# Minibinder design against 1,4-dihydroxy-2-naphthoyl-CoA hydrolase

The starting design is a 65-residue minibinder that rests its second and fourth helices against a loop of the target, 1,4-dihydroxy-2-naphthoyl-CoA hydrolase from Lentisphaerota. All structures and binding effects here are computed, not measured.

Target sequence: MRRKKHYFETRPGDPEPLRVTIARTVHFSEVDALAIAWHGRYLEFFEEAHTELMRRAGLTYQQYRQYDLGAPMVQSHVDYFRPLELDERFTVEASLVWCDGARLNVEYRIDKADGTPAATGFTVQMFVDWRSREPYMVEPEIFLECKRRWREGVL

Starting design: MDYSFLKEVMTPEELAAFLRLVDEYLREQGIDPAAVPGNPEHVEMVQRIYRLQYSYLKRRQAARQ

On binder helix 2, Phe18, Leu21, Val22 and Tyr25 gather around the target's Met137, while Glu28 pairs with target Arg103. On helix 4, Arg48, Ile49, Leu52, Tyr56 and Arg64 follow the target loop from Asp129 to Glu141. Each step makes one mutation in the best design so far.

## Step 1: Q47E

Binder Gln47, on helix 4, has no lasting contact with the target. Taken on its own, Q47E appears to be binding-neutral in the prediction. The glutamate finds no steady partner either, which probably explains why the added charge matters little. The starting design is retained.

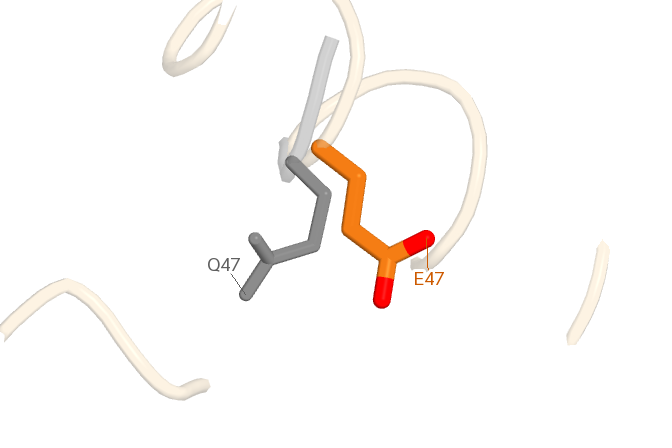
Q47E, with the old side chain in gray and the new one in orange; target residues, blue in other close-ups, are too distant to be drawn. The close-ups each come from a single predicted structure, whose polar contacts are dashed; only those that persist from model to model count as bonds in the text.

## Step 2: R48L

Binder Arg48, on helix 4, lies against target Glu134 and forms a salt bridge with it. When you put R48L into the binder, predicted affinity falls sharply. The variant cannot be placed reliably on the target, so its contacts are unknown. Leucine is shorter and uncharged, making loss of the salt bridge the likely cause. Arg48 stays.

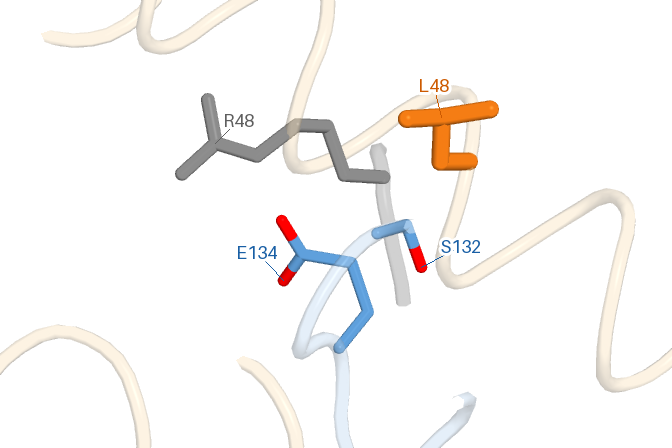
R48L beside target Ser132 and Glu134.

## Step 3: R60F

Further along helix 4, Arg60 only grazes the target's Glu139, Glu141 and Leu144. Relative to the best design so far, R60F makes a poorer predicted binder. Its position on the target is uncertain, and the slight original contacts do not explain the drop. A positive charge may simply suit this acidic neighborhood better than an aromatic ring. The mutation is dropped.

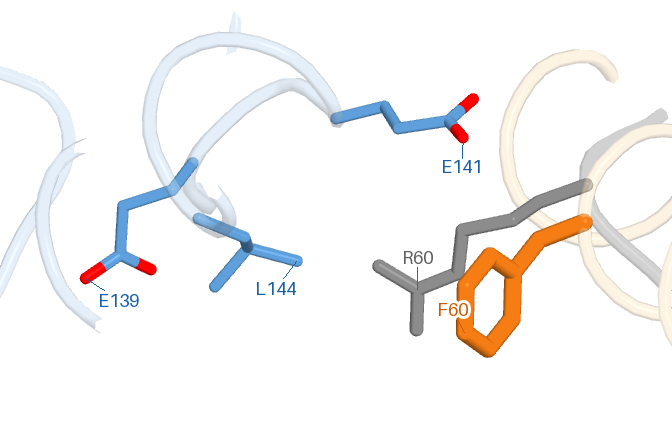
R60F with target Glu139, Glu141 and Leu144.

## Step 4: L52R

Binder Leu52, in the middle of helix 4, nestles against target Asp129, Glu134 and Tyr136. Grafting L52R onto the best design so far greatly loosens its modelled grip. No dependable bound arrangement emerges. Although the nearby acids might seem to invite arginine, the site probably relies on leucine's compact, nonpolar shape. Leu52 stays.

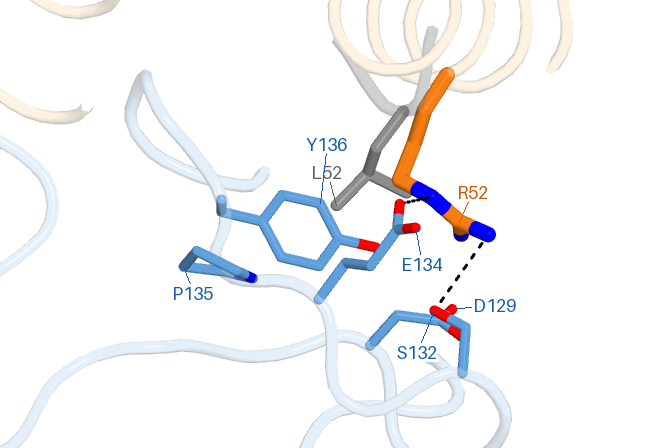
L52R among target Asp129, Ser132, Glu134, Pro135 and Tyr136.

## Step 5: R48H

This mutation puts histidine in place of binder Arg48, the salt-bridge partner of target Glu134. R48H is a predicted loss for binding. The modelled complex is too uncertain to give contacts. Histidine is shorter than arginine and mostly uncharged at neutral pH, so, like leucine, it probably cannot sustain the bridge. The starting design remains the best so far.

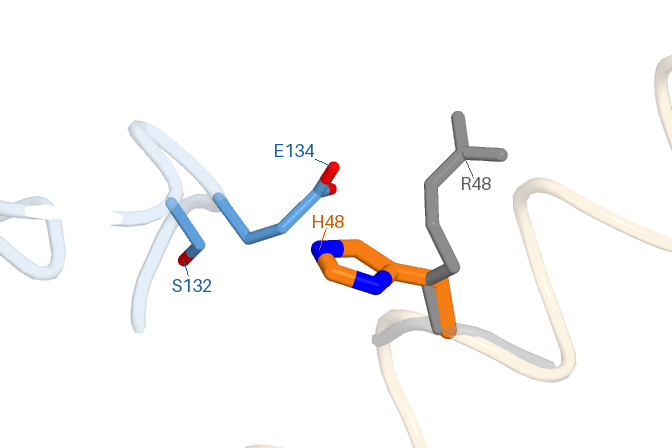
R48H laid onto the earlier design's pose, near target Ser132 and Glu134.

## Step 6: E28M

Binder Glu28, on helix 2, forms a salt bridge with Arg103 on a target strand. Taken on its own, E28M appears to favor binding in the prediction.

Met28 now leans against Arg103, and binder Glu24 takes over the salt bridge. Binder Leu21 also gains contact with target Gly101. The likely benefit is that methionine adds nonpolar packing while an acid one helical turn away still satisfies the arginine's charge. E28M is carried forward.

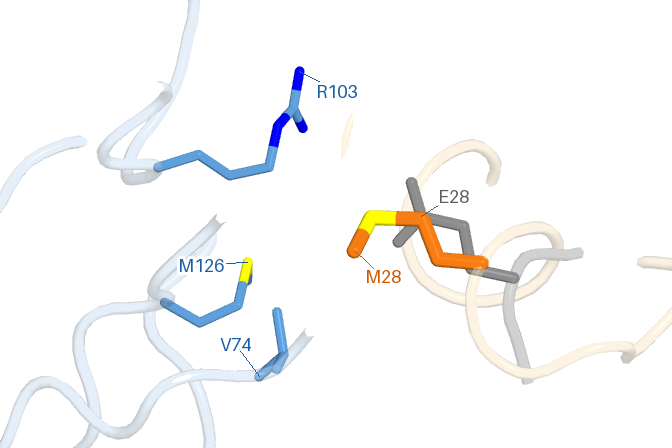
E28M with target Val74, Arg103 and Met126.

## Step 7: Q53N

Binder Gln53, on helix 4, rests against target Val138. When you put Q53N into the binder, predicted affinity rises substantially.

Asn53 hydrogen-bonds to the target backbone at Pro135, Met137 and Val138, and fits against Tyr136 and Met137. Elsewhere, binder Tyr56 and Leu57 gain contact with target Val138, and binder Met28 reaches target Val74. Asparagine carries the same amide as glutamine on a side chain one carbon shorter. That length seems to line the amide up with the loop's backbone and let the surrounding residues settle in. Q53N joins E28M in the best design so far.

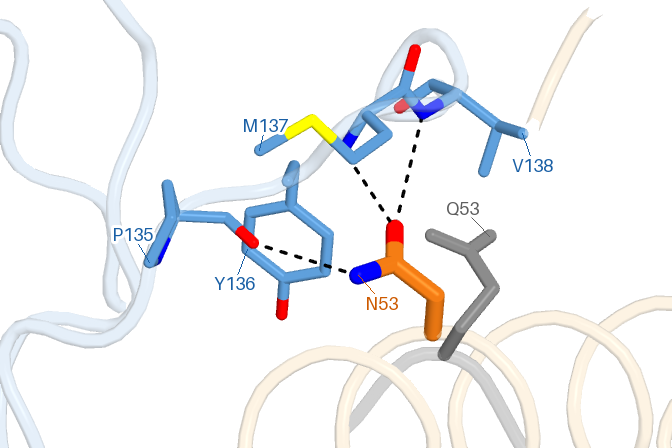
Q53N alongside target Pro135, Tyr136, Met137 and Val138.

## Step 8: Y25E

Binder Tyr25, on helix 2, covers target Met126, Pro135 and Met137. Relative to the best design so far, Y25E makes a much poorer predicted binder.

Glu25 still meets Pro135 and Met137 but no longer reaches Met126. Binder Ile49 loses its contact with target Met137, and binder Asn53 loses its hydrogen bond to target Val138. A charged group probably sits badly on this nonpolar patch, and the disturbance appears to spread to helix 4. Tyr25 stays.

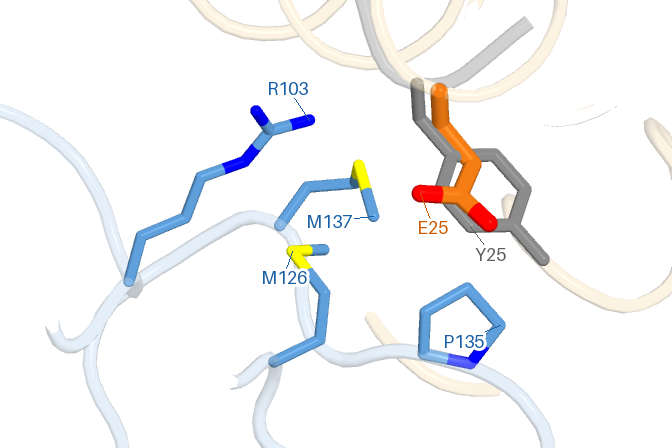
Y25E with target Arg103, Met126, Pro135 and Met137.

## Step 9: L52R

L52R now enters the design carrying E28M/Q53N, where binder Leu52 still contacts target Asp129, Glu134 and Tyr136. Grafting it on greatly loosens the modelled grip.

Arg52 forms a salt bridge with target Asp129, hydrogen-bonds to Ser132 and lies against Glu134, while binder Met28 gains contact with target Met126. However, neither Arg52 nor Asn53 holds on to target Tyr136, and Asn53 loses its hydrogen bond to Pro135. The new polar contacts apparently cannot repay the lost fit against the loop. The mutation is dropped.

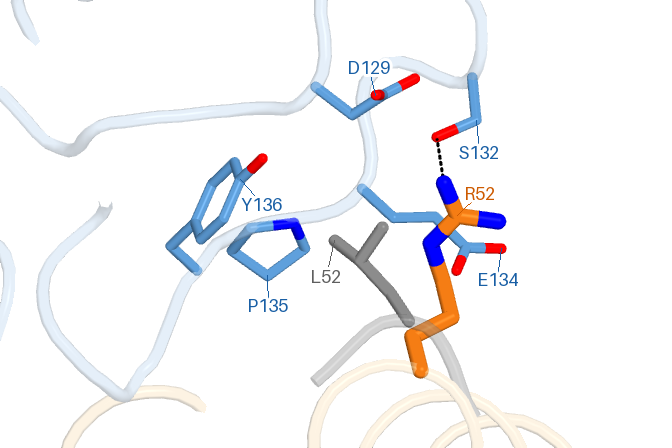
L52R with target Asp129, Ser132, Glu134, Pro135 and Tyr136.

## Step 10: R64N

Binder Arg64, at the end of helix 4, pairs with target Glu141 in the starting design but now only brushes Glu141 and Leu144. R64N is predicted to be roughly binding-neutral. Asn64 makes no persistent contact, and there is probably little to lose at this edge of the interface. The mutation is not carried forward.

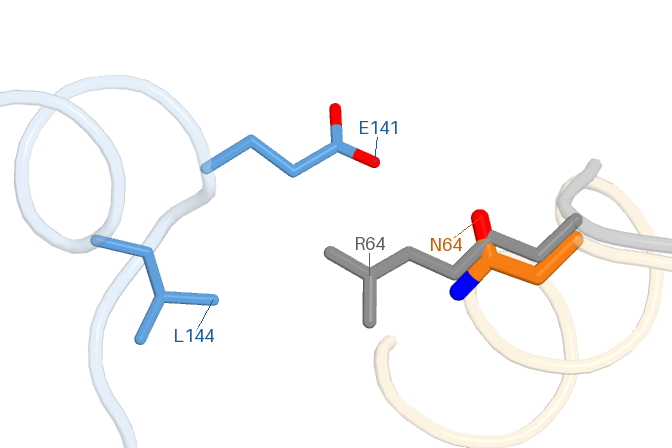
R64N near target Glu141 and Leu144.

## Step 11: N53I

Binder Asn53 hydrogen-bonds to the backbone of target Pro135, Met137 and Val138. Taken on its own, N53I appears to disfavor binding strongly in the prediction. The variant has no reliable placement on the target. Isoleucine's side chain cannot form hydrogen bonds, and its branched shape may also crowd the loop. Asn53 stays.

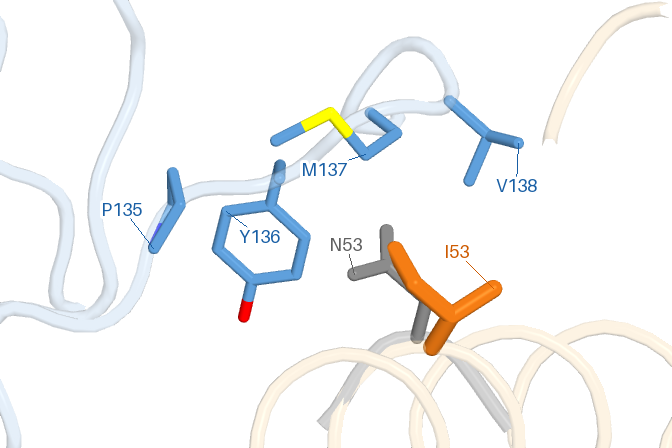
N53I laid onto the earlier design's pose, with target Pro135, Tyr136, Met137 and Val138.

## Step 12: R48Y

Binder Arg48 still lies along target Glu134 and pairs with its charge. When you put R48Y into the binder, predicted affinity falls steeply. Tyr48 keeps the contact with Glu134 but cannot make the salt bridge. Together with the leucine and histidine results, this suggests that the position needs positive charge and that bulk is no substitute. Arg48 is retained.

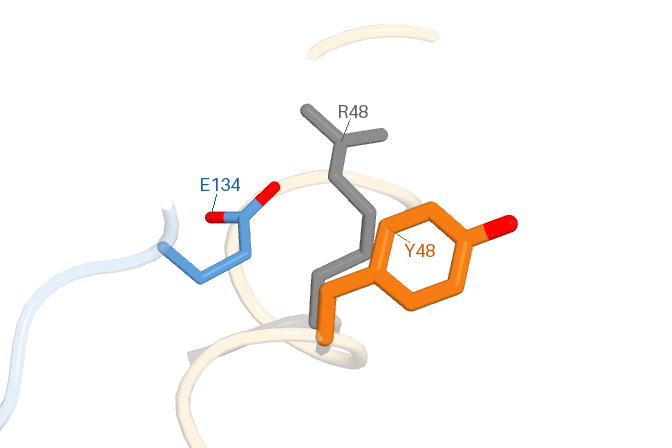
R48Y next to target Glu134.

## Step 13: N53T

Threonine, also small and polar, replaces binder Asn53, which bonds to the target loop's backbone and contacts Tyr136 and Met137. Relative to the best design so far, N53T makes a far poorer predicted binder.

Thr53 only skims target Val138 and makes none of those hydrogen bonds. Binder Ile49 also loses target Met137, and binder Leu57 loses target Val138. With glutamine, isoleucine and threonine all behind asparagine, the site seems to need an amide at just this reach. Asn53 is kept.

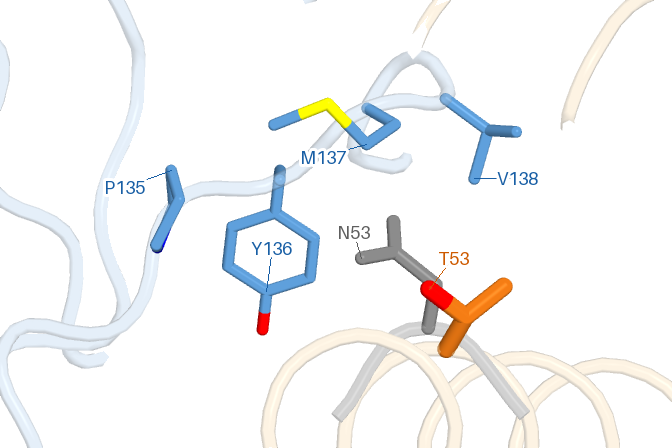
N53T beside target Pro135, Tyr136, Met137 and Val138.

## Step 14: R59K

Binder Arg59, on helix 4, makes only glancing contact with target Tyr136. Grafting R59K onto the best design so far leaves its modelled grip essentially unchanged. Lys59 has no steady partner on the target, so this is probably a peripheral position where either positive side chain serves. The mutation is not adopted.

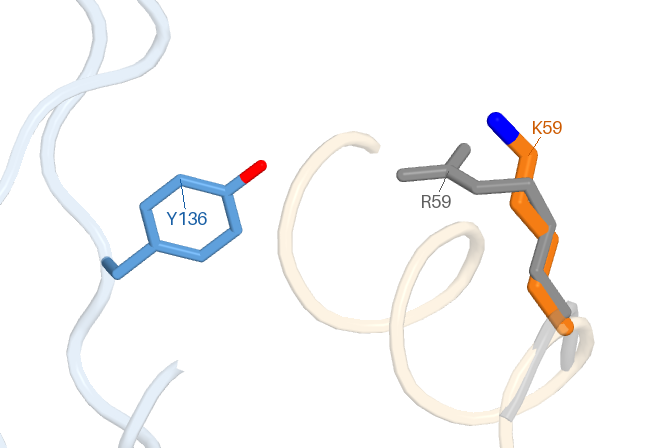
R59K near target Tyr136.

## Step 15: I49F

Binder Ile49, on helix 4, sits against target Pro135 and Met137. I49F is a large predicted loss for binding. Phe49 touches the same residues, so the contacts do not explain the result. One possibility is that the larger, rigid ring fits poorly in the space isoleucine fills. Ile49 stays.

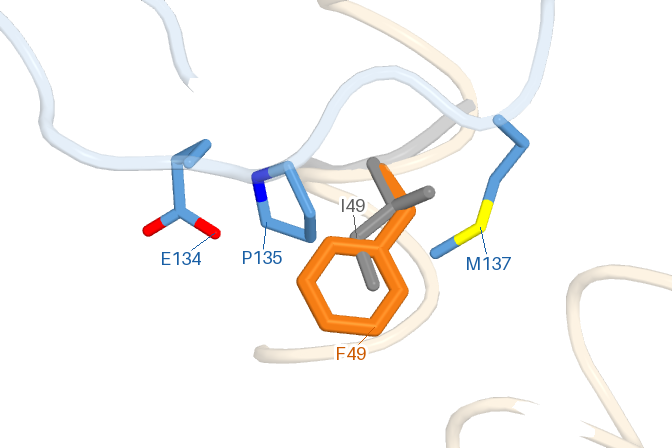
I49F with target Glu134, Pro135 and Met137.

## Step 16: L52A

This mutation trims binder Leu52, which contacts target Asp129, Glu134 and Tyr136, to a methyl side chain. Taken on its own, L52A appears to disfavor binding strongly in the prediction.

Ala52 reaches only Glu134. Neighboring Asn53 loses its contact with target Tyr136 and its hydrogen bond to target Val138. Since both alanine and arginine disturb Asn53, leucine probably supports its neighbor's fit as well as supplying packing of its own. The mutation is dropped.

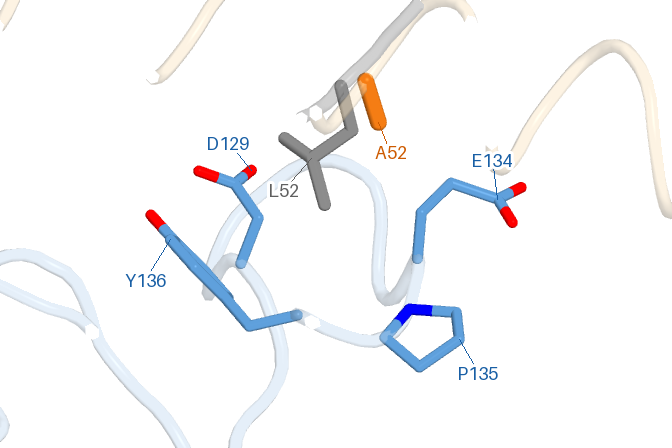
L52A among target Asp129, Glu134, Pro135 and Tyr136.

## The final design

The best design overall carries E28M/Q53N. It is predicted to bind far better than the starting design, and its interface is modelled with confidence.

Final sequence: MDYSFLKEVMTPEELAAFLRLVDEYLRMQGIDPAAVPGNPEHVEMVQRIYRLNYSYLKRRQAARQ

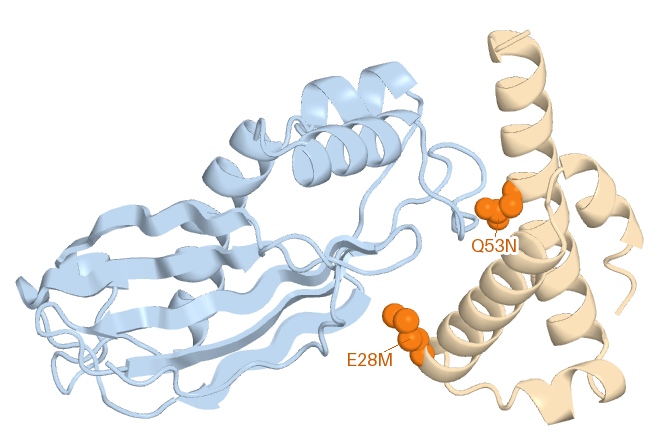
The whole final complex, with the target in pale blue, the binder in pale orange and the E28M/Q53N side chains as orange spheres.

## What this target wants from a binder

The predictions favor a close fit to the target loop from Glu134 to Glu141. On binder helix 4, that means asparagine at 53 to bond to the loop's backbone, leucine at 52 against target Tyr136, arginine at 48 to pair with target Glu134, and isoleucine at 49 against target Pro135 and Met137. Binder Tyr56 adds hydrogen bonds to the backbone of target Glu139 and Glu141, and binder Leu57 covers target Val138, though neither is tested by mutation.

On helix 2, the predictions favor tyrosine at 25 over target Met126, Pro135 and Met137. They also favor methionine at 28, which ends up against target Val74 while binder Glu24 pairs with target Arg103. Binder Phe18, Leu21 and Val22, also untested, complete the nonpolar surface around target Met137.

The computed results argue against removing the charge at binder position 48, putting an acid at 25, placing phenylalanine at 49 or 60, shrinking Leu52 or trading it for a salt bridge, and giving up the short amide at 53. Positions 47, 59 and 64 tolerate the mutations tried but offer no predicted gain.